# Designing a minibinder for an Rrf2 family regulator

The target is an Rrf2 family transcriptional regulator from Verrucomicrobiales, or possibly one domain of it.

Target sequence: MQIGKTAQNAIAVMSYLAECYRDDQGLVSSQNVANARILSKPLAAKILTTLSQAGYVRGSTGPGGGYALAKKPEDIRFIDVVHCFEVKNQIMQCPFGHGWCGNHDPCPMHDEIERMTEEMQHFLESNHFGAFVESGSSSKRPDPQES

The site combines helical surfaces with neighboring loops, and the binder is a helical protein of 73 residues.

Starting binder: HHHDDDFDLSPDEFRRLLREFKGLMEDFDRRHGLSFRDFQKMINDFMKKHGLNDNQQQFFNFLFMRFFIEKRR

A model of the two together, with the target as the first chain:
């Protein structure tokens, strides 16, 4: 299984919110999230909205609004976030494209890709955002709201 | 199902990309203090350098994310 680009970005967003949770920061803006994870503000806002609707993020829009984790970081697995953005109808493509395995005898890379896919699934199931709480990434100053 | 995409990645090209990617990650591992954002920039440059399509980009983005998380444990 390959995870989609939006789901990968959502994991990056959640990792930033977990770091902010560790540092006892209050709500952070969608712009702060976008800057921290090299996303456009519209994309960061859309991801945050989806995560909020799923119950992993809390907060409000508007002046003085912002976002924070709604649950303890250790209670949110990476796979939980992926499921918020998984496209059920998407046909997964082999990295070699073109139906390579369907047109030839199975090549050695088919088994390698299948193994990597299984490792990906196990990684997502086995890790949670508490990993971003335990040790010092660069501190993020809380930025008091300014009018 | 069939795909008539002229940009198919051969097994040999895939192995070369994997070797280059692993070398890039090892170089980053030797540098202390780099942020998630710095790793993102490096991986974006790698994918752009090789003109990867969306499926290939998703694959290498996942490998990057796994590498970054495993180093923080």
């Amino acid at each position: 299984m390959q995870i989609g680009k939006t789901a990968q970005n959502a994991i990056a967003v959640m990792s930033y919110l977990a770091e902010c949770y560790r540092d006892d920061q209050g709500l952070v803006s969608s712009q702060n999230v976008a800057n921290a994870r090299i996303l456009s503000k519209p994309l960061a806002a859309k991801i945050l909205t989806t995560l909020s609707q799923a119950g992993y993020v809390r907060g409000s829009t508007g002046p003085g609004g912002g976002y924070a984790l709604a649950k303890k970081p250790e209670d949110i697995r990476f796979i939980d976030v992926v499921h918020c953005f998984e496209v059920k109808n998407q046909i997964m493509q082999c990295p070699f494209g073109h139906g390579w395995c369907g047109n030839h005898d199975p090549c050695p890379m088919h088994d390698e890709i299948e193994r990597m896919t299984e490792e990906m699934q196990h990684f997502l199931e086995s890790n949670h955002f508490g990993a971003f709480v335990e040790s010092g990434s660069s501190s993020k100053r809380p930025d008091p709201q300014e009018s | 199902h069939h795909h008539d995409d002229d940009f198919d990645l051969s097994p040999d090209e895939f192995r070369r990309l994997l070797r280059e990617f692993k070398g890039l990650m090892e170089d980053f591992d030797r540098r202390h203090g780099l942020s998630f954002r710095d790793f993102q920039k490096m991986i974006n440059d790698f994918m752009k350098k090789h003109g990867l399509n969306d499926n290939q980009q998703q694959f290498f983005n996942f490998l990057f994310m796994r590498f970054f998380i495993e180093k923080r444990r």

At the outset, binder helix 2 lies against the target around F96 and M109, and helix 3 meets target R37 and I38. Helix 4 runs past target Q8, I11, M120, F123 and F132. All structures and outcomes here are computed, not measured. Every substitution is made in the binder, on the best design so far.

## F62R

Should the binder carry F62R, its affinity is predicted to fall. Binder F62, on helix 4, rests against target I3, M120, F123 and L124. The variant cannot be placed reliably, but a charged arginine is plausibly a poor match for these nonpolar neighbors.

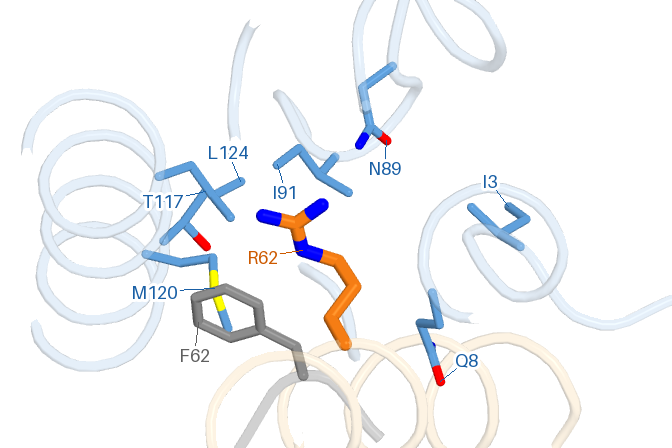
F62R near target I3, M120 and L124, with the old side chain gray, the new one orange and target residues blue. Dashes in these pictures mark polar contacts in a single prediction; the text counts only contacts that most of the models share.

## R66Y

The predicted outcome of R66Y is a loss of binding. Binder R66, one turn along helix 4, forms a salt bridge with target E119 and leans on F123. Tyrosine's placement is uncertain, though losing the charge or adding a rigid ring could account for the result.

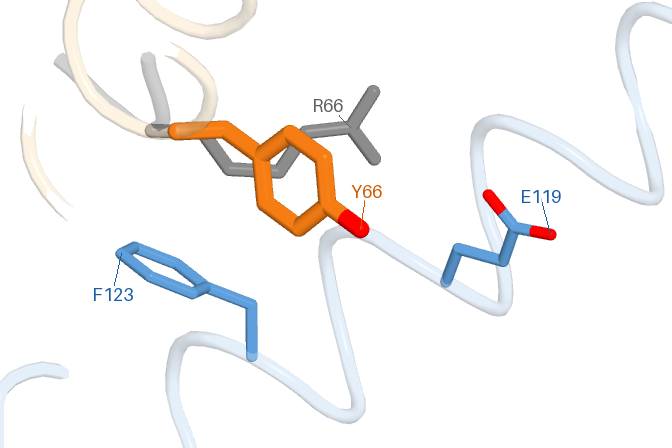
R66Y with target E119 and F123.

## R66K

With R66K, the binder is expected to grip about the same. Lysine keeps a flexible chain and a positive charge that could pair with target E119, which may be why it fares better than tyrosine. No dependable pose confirms this, and arginine stays.

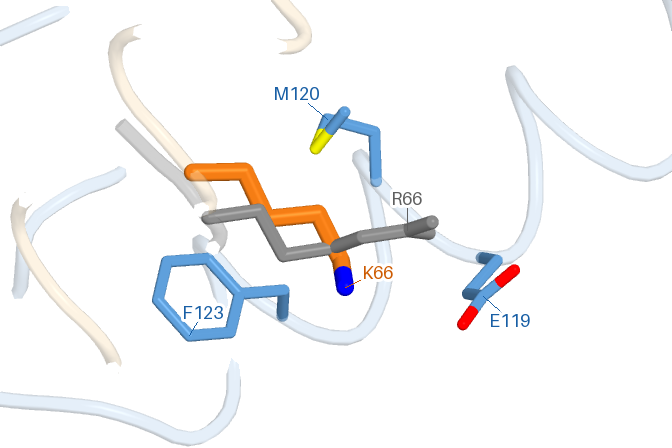
R66K with target E119, M120 and F123.

## P11Y

Against the best design so far, P11Y likely loses on predicted binding. Binder P11, on helix 2, touches target W100 and M109. Tyrosine gives up proline's backbone constraint and adds a polar-tipped ring, but the model is too uncertain to reveal a cause.

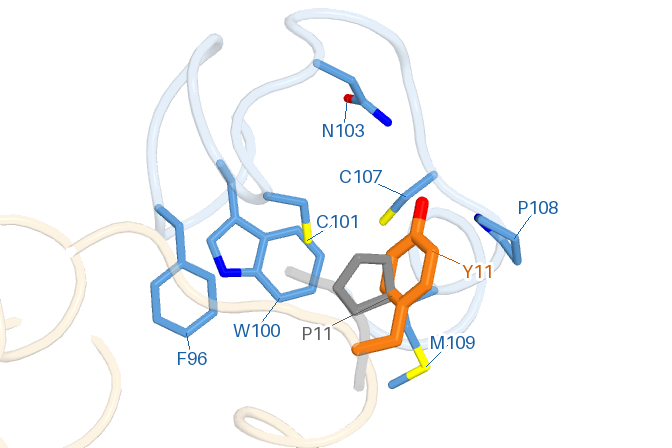
P11Y near target F96, W100 and M109.

## N61K

Should the binder carry N61K, its computed affinity drops. Binder N61, on helix 4, lies against target Q8 and hydrogen-bonds to it. Lysine's position is unresolved, though its charge may be unwelcome beside this uncharged part of the target.

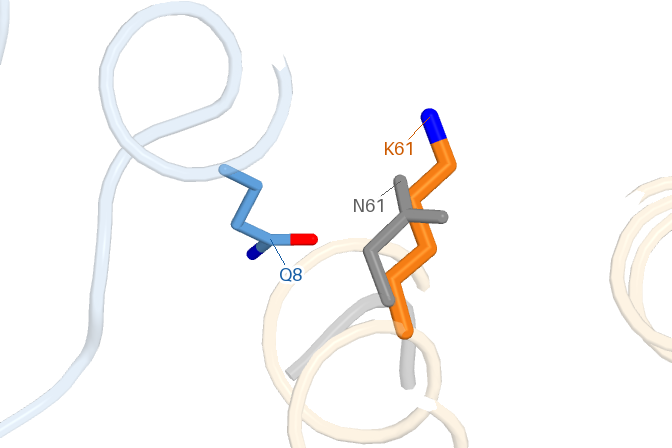
N61K with target Q8.

## I69V

The modelled outcome of I69V is a gain in binding, and valine is carried forward. Both side chains, on helix 4, meet target F78, F123 and F132, so the smaller one may simply fit these rings more comfortably. Elsewhere, binder D8 gains target F96 and W100, and binder R72 reaches target S135. The hydrogen bond from binder N61 to target Q8 drops out of this model.

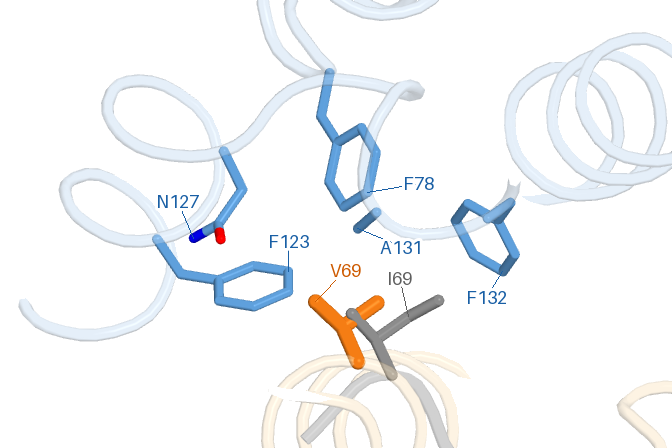
I69V among target F78, F123 and F132.

## S10M

With S10M, the binder is predicted to grip far better, and methionine is kept alongside V69. Local contacts do not explain so large a gain: in this loop position, serine only grazes target F96 and W100, and methionine only grazes F96.

The effect may be indirect. Binder P11 gains target F96, binder L18 gains target M116, and binder N53 hydrogen-bonds to the backbone of target P95. Meanwhile, binder D8 loses its new contacts and binder Q58 leaves target G4.

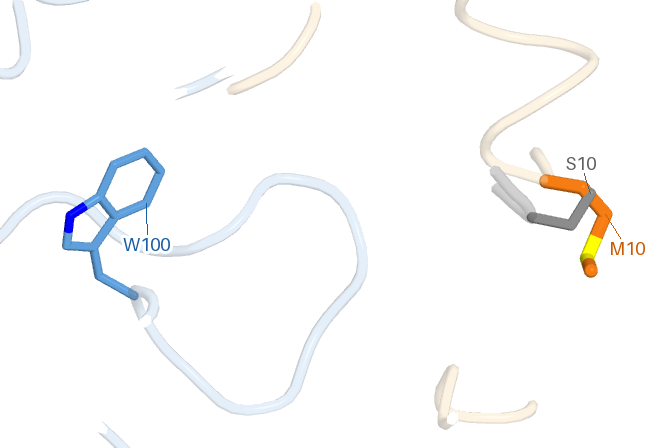
S10M with target W100.

## N61F

Against the best design so far, N61F likely wins on predicted binding, and it joins M10 and V69. The asparagine's hydrogen bond to target Q8, present again in the S10M model, gives way to a ring that lies against both Q8 and I11. Together with the lysine result, this suggests that nonpolar coverage suits the spot. The gain comes even though binder V69 loses target F132.

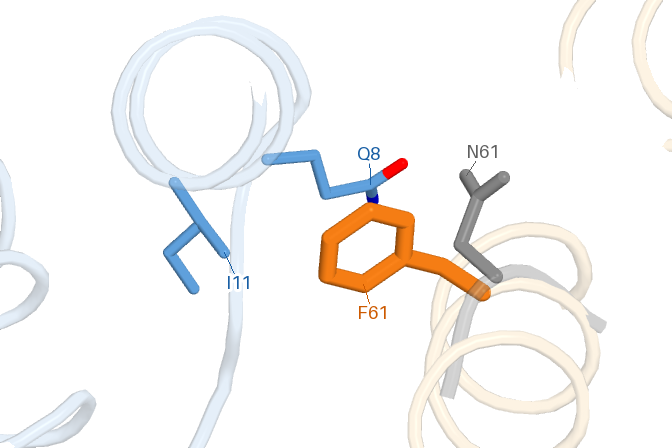
N61F with target Q8 and I11.

## M65W

Should the binder carry M65W, its affinity is expected to decline. Binder M65, on helix 4, nestles among target I11, F78, F123 and F132. Tryptophan keeps these partners and adds A12 and S15, but binder F36, R37 and V69 lose target F132, A36 and A131, respectively. The bulky ring may be pushing neighboring parts of the interface apart.

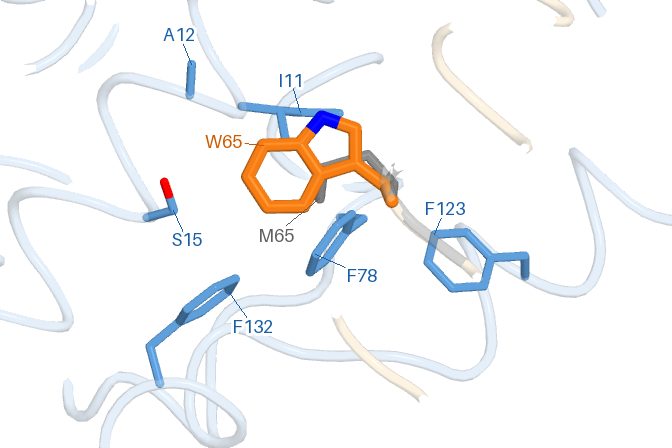
M65W among target I11, A12, S15, F78, F123 and F132.

## Q58F

The computed outcome of Q58F is weaker binding. Binder Q58, on helix 4, touches target Q2 and hydrogen-bonds to the backbone of I3. Phenylalanine contacts I3 and M120 instead, and its side chain cannot make that bond, which probably matters. Binder F59 gains target P95, but binder L18, R37 and Q40 lose target M116, A36 and I38, respectively.

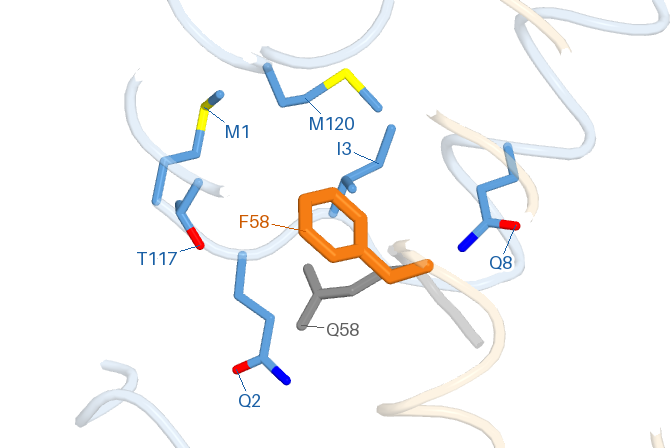
Q58F near target Q2, I3 and M120.

## M65Y

With M65Y, the modelled grip is worse. Tyrosine retains target I11, F123 and F132 and hydrogen-bonds to the backbone of A12, but gives up F78. Binder P11 also loses target P108, and binder R72 loses target F132. As with tryptophan, a rigid ring seems to fit this pocket less well than flexible methionine.

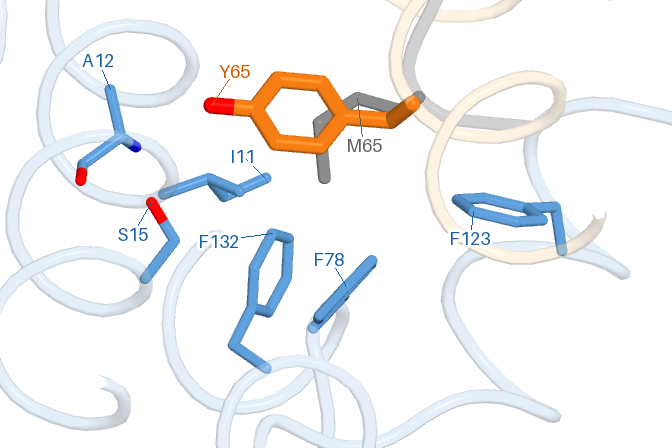
M65Y among target I11, A12, F78, F123 and F132.

## F39L

Against the best design so far, F39L likely ties on predicted binding, so phenylalanine stays. Neither side chain at this helix 3 position makes lasting contact with the target. Binder P11 loses target F96, binder Q40 loses target I38, and binder R66 loses its salt bridge to target E119, all without evident cost.

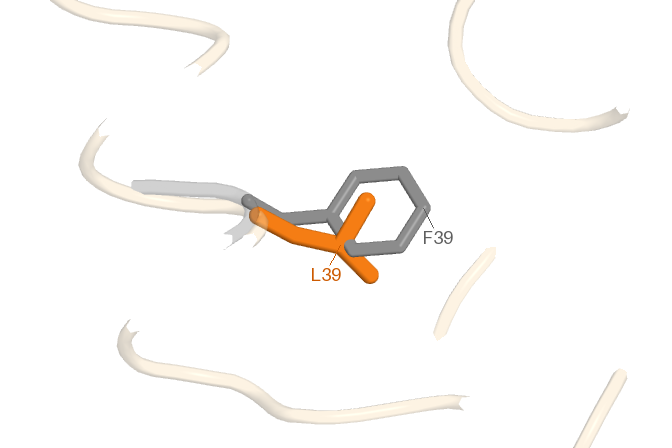
F39L, with no target residue close enough to be drawn.

## L18Q

Should the binder carry L18Q, its predicted affinity holds steady, and leucine is retained. Binder L18, on helix 2, rests on target M116, which the polar glutamine only brushes. Binder F14 picks up M116, perhaps compensating, while binder P11, R15 and Q40 lose target F96, M109 and I38, respectively.

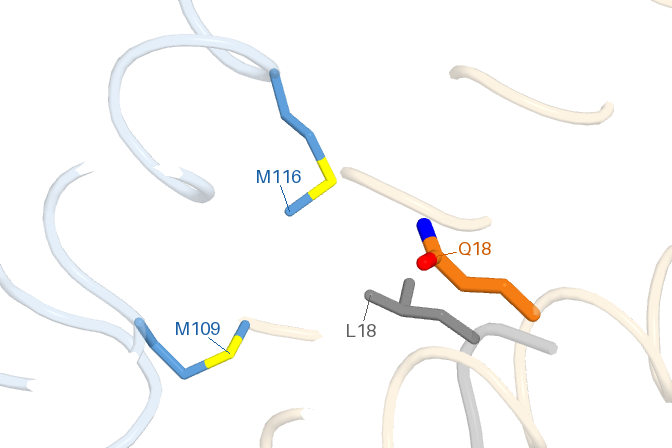
L18Q with target M109 and M116.

## F62T

The predicted outcome of F62T is a large loss of binding. In the best design so far, binder F62 spans target E119, M120 and F123, whereas the short, polar threonine reaches only M120. Binder F14 gains target I113, but binder P11 and R72 lose target F96 and F132, and the bond from binder N53 to target P95 disappears. The arginine and threonine results both point to a need for a large nonpolar side chain here.

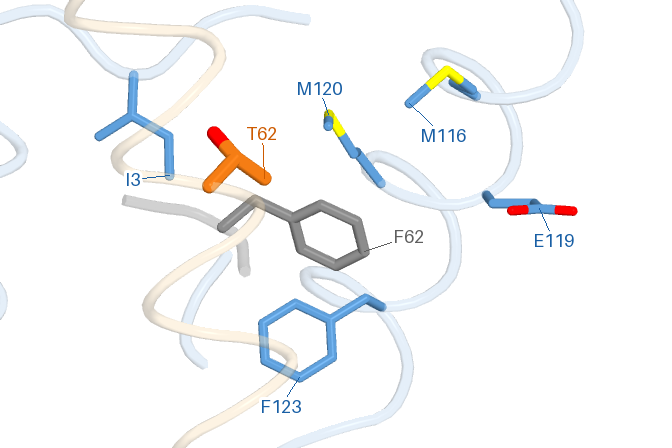
F62T with target E119, M120 and F123.

## P11W

With P11W, the computed grip is about the same, and proline stays. Proline touches target F96, P108 and M109, while tryptophan meets M109, E112, I113 and M116. Binder F7 gains target C107, P108 and M109, but binder F14 and R15 lose M109, and R15 loses its salt bridge to target E112. These changes appear to cancel. Size alone is thus unlikely to explain the tyrosine result, although that came from an earlier design.

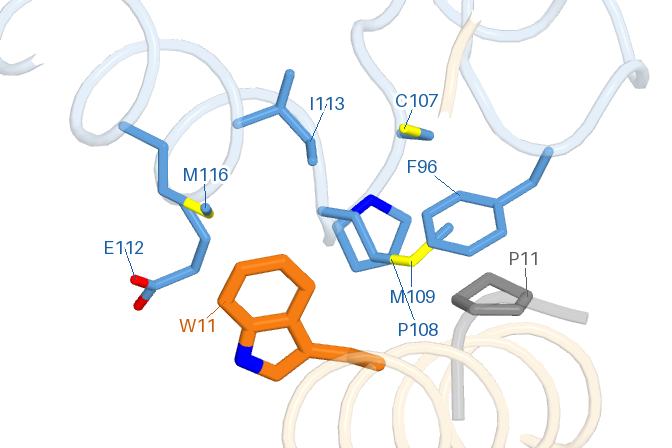
P11W near target F96, M109, E112, I113 and M116.

## M10Y

Against the best design so far, M10Y likely ties on predicted binding, so methionine remains. Tyrosine settles against target W100, where methionine only skims F96. Possibly offsetting this, binder Q40 loses target I38, and binder R72 loses both target F132 and its hydrogen bond to the backbone of A131.

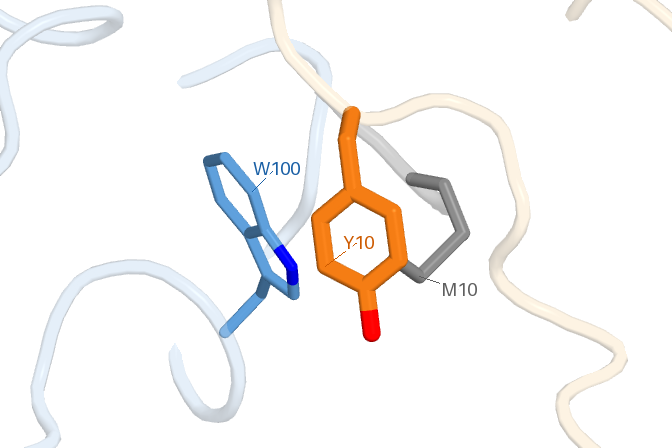
M10Y with target W100.

## The resulting design

The best design overall carries S10M, N61F and I69V. It is predicted to bind far better than the starting binder, with a confidently modelled interface.

Final binder: HHHDDDFDLMPDEFRRLLREFKGLMEDFDRRHGLSFRDFQKMINDFMKKHGLNDNQQQFFFFLFMRFFVEKRR

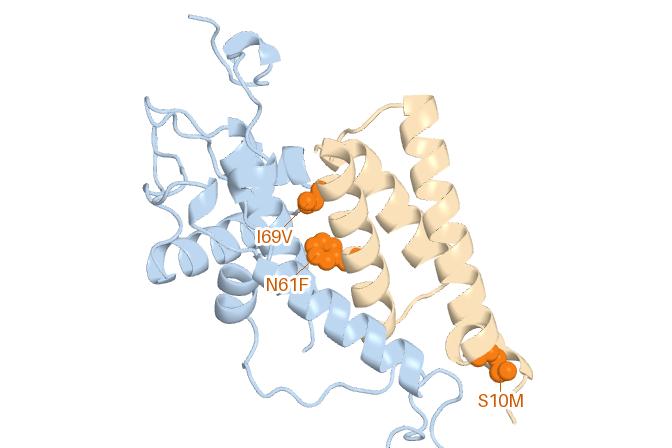
The whole final complex, with the target pale blue, the binder pale orange and side chains that differ from the start as orange spheres.

## What this target wants

The predictions favor a closely fitted nonpolar face on binder helix 4. They prefer phenylalanine at 61 against target Q8 and I11, and at 62 against M120 and F123. Flexible methionine at 65 and compact valine at 69 suit the patch around target F78 and F123.

Around that core, the models favor glutamine at binder 58, bonded to the backbone of target I3, and either arginine or lysine at 66, near target E119. Loop position 10 does much better with methionine than serine, and tyrosine matches methionine, though the reason is unclear. Binder positions 11, 18 and 39 tolerate tryptophan, glutamine and leucine, respectively, without gain. Binder F36, R37 and Q40 contact the target around R37 and I38, but their importance is untested.

The predictions argue against lysine at 61, arginine or threonine at 62, tryptophan or tyrosine at 65, phenylalanine at 58, and tyrosine at 11 or 66. Extra contacts at one position do not ensure better predicted binding, especially when others are lost across the interface.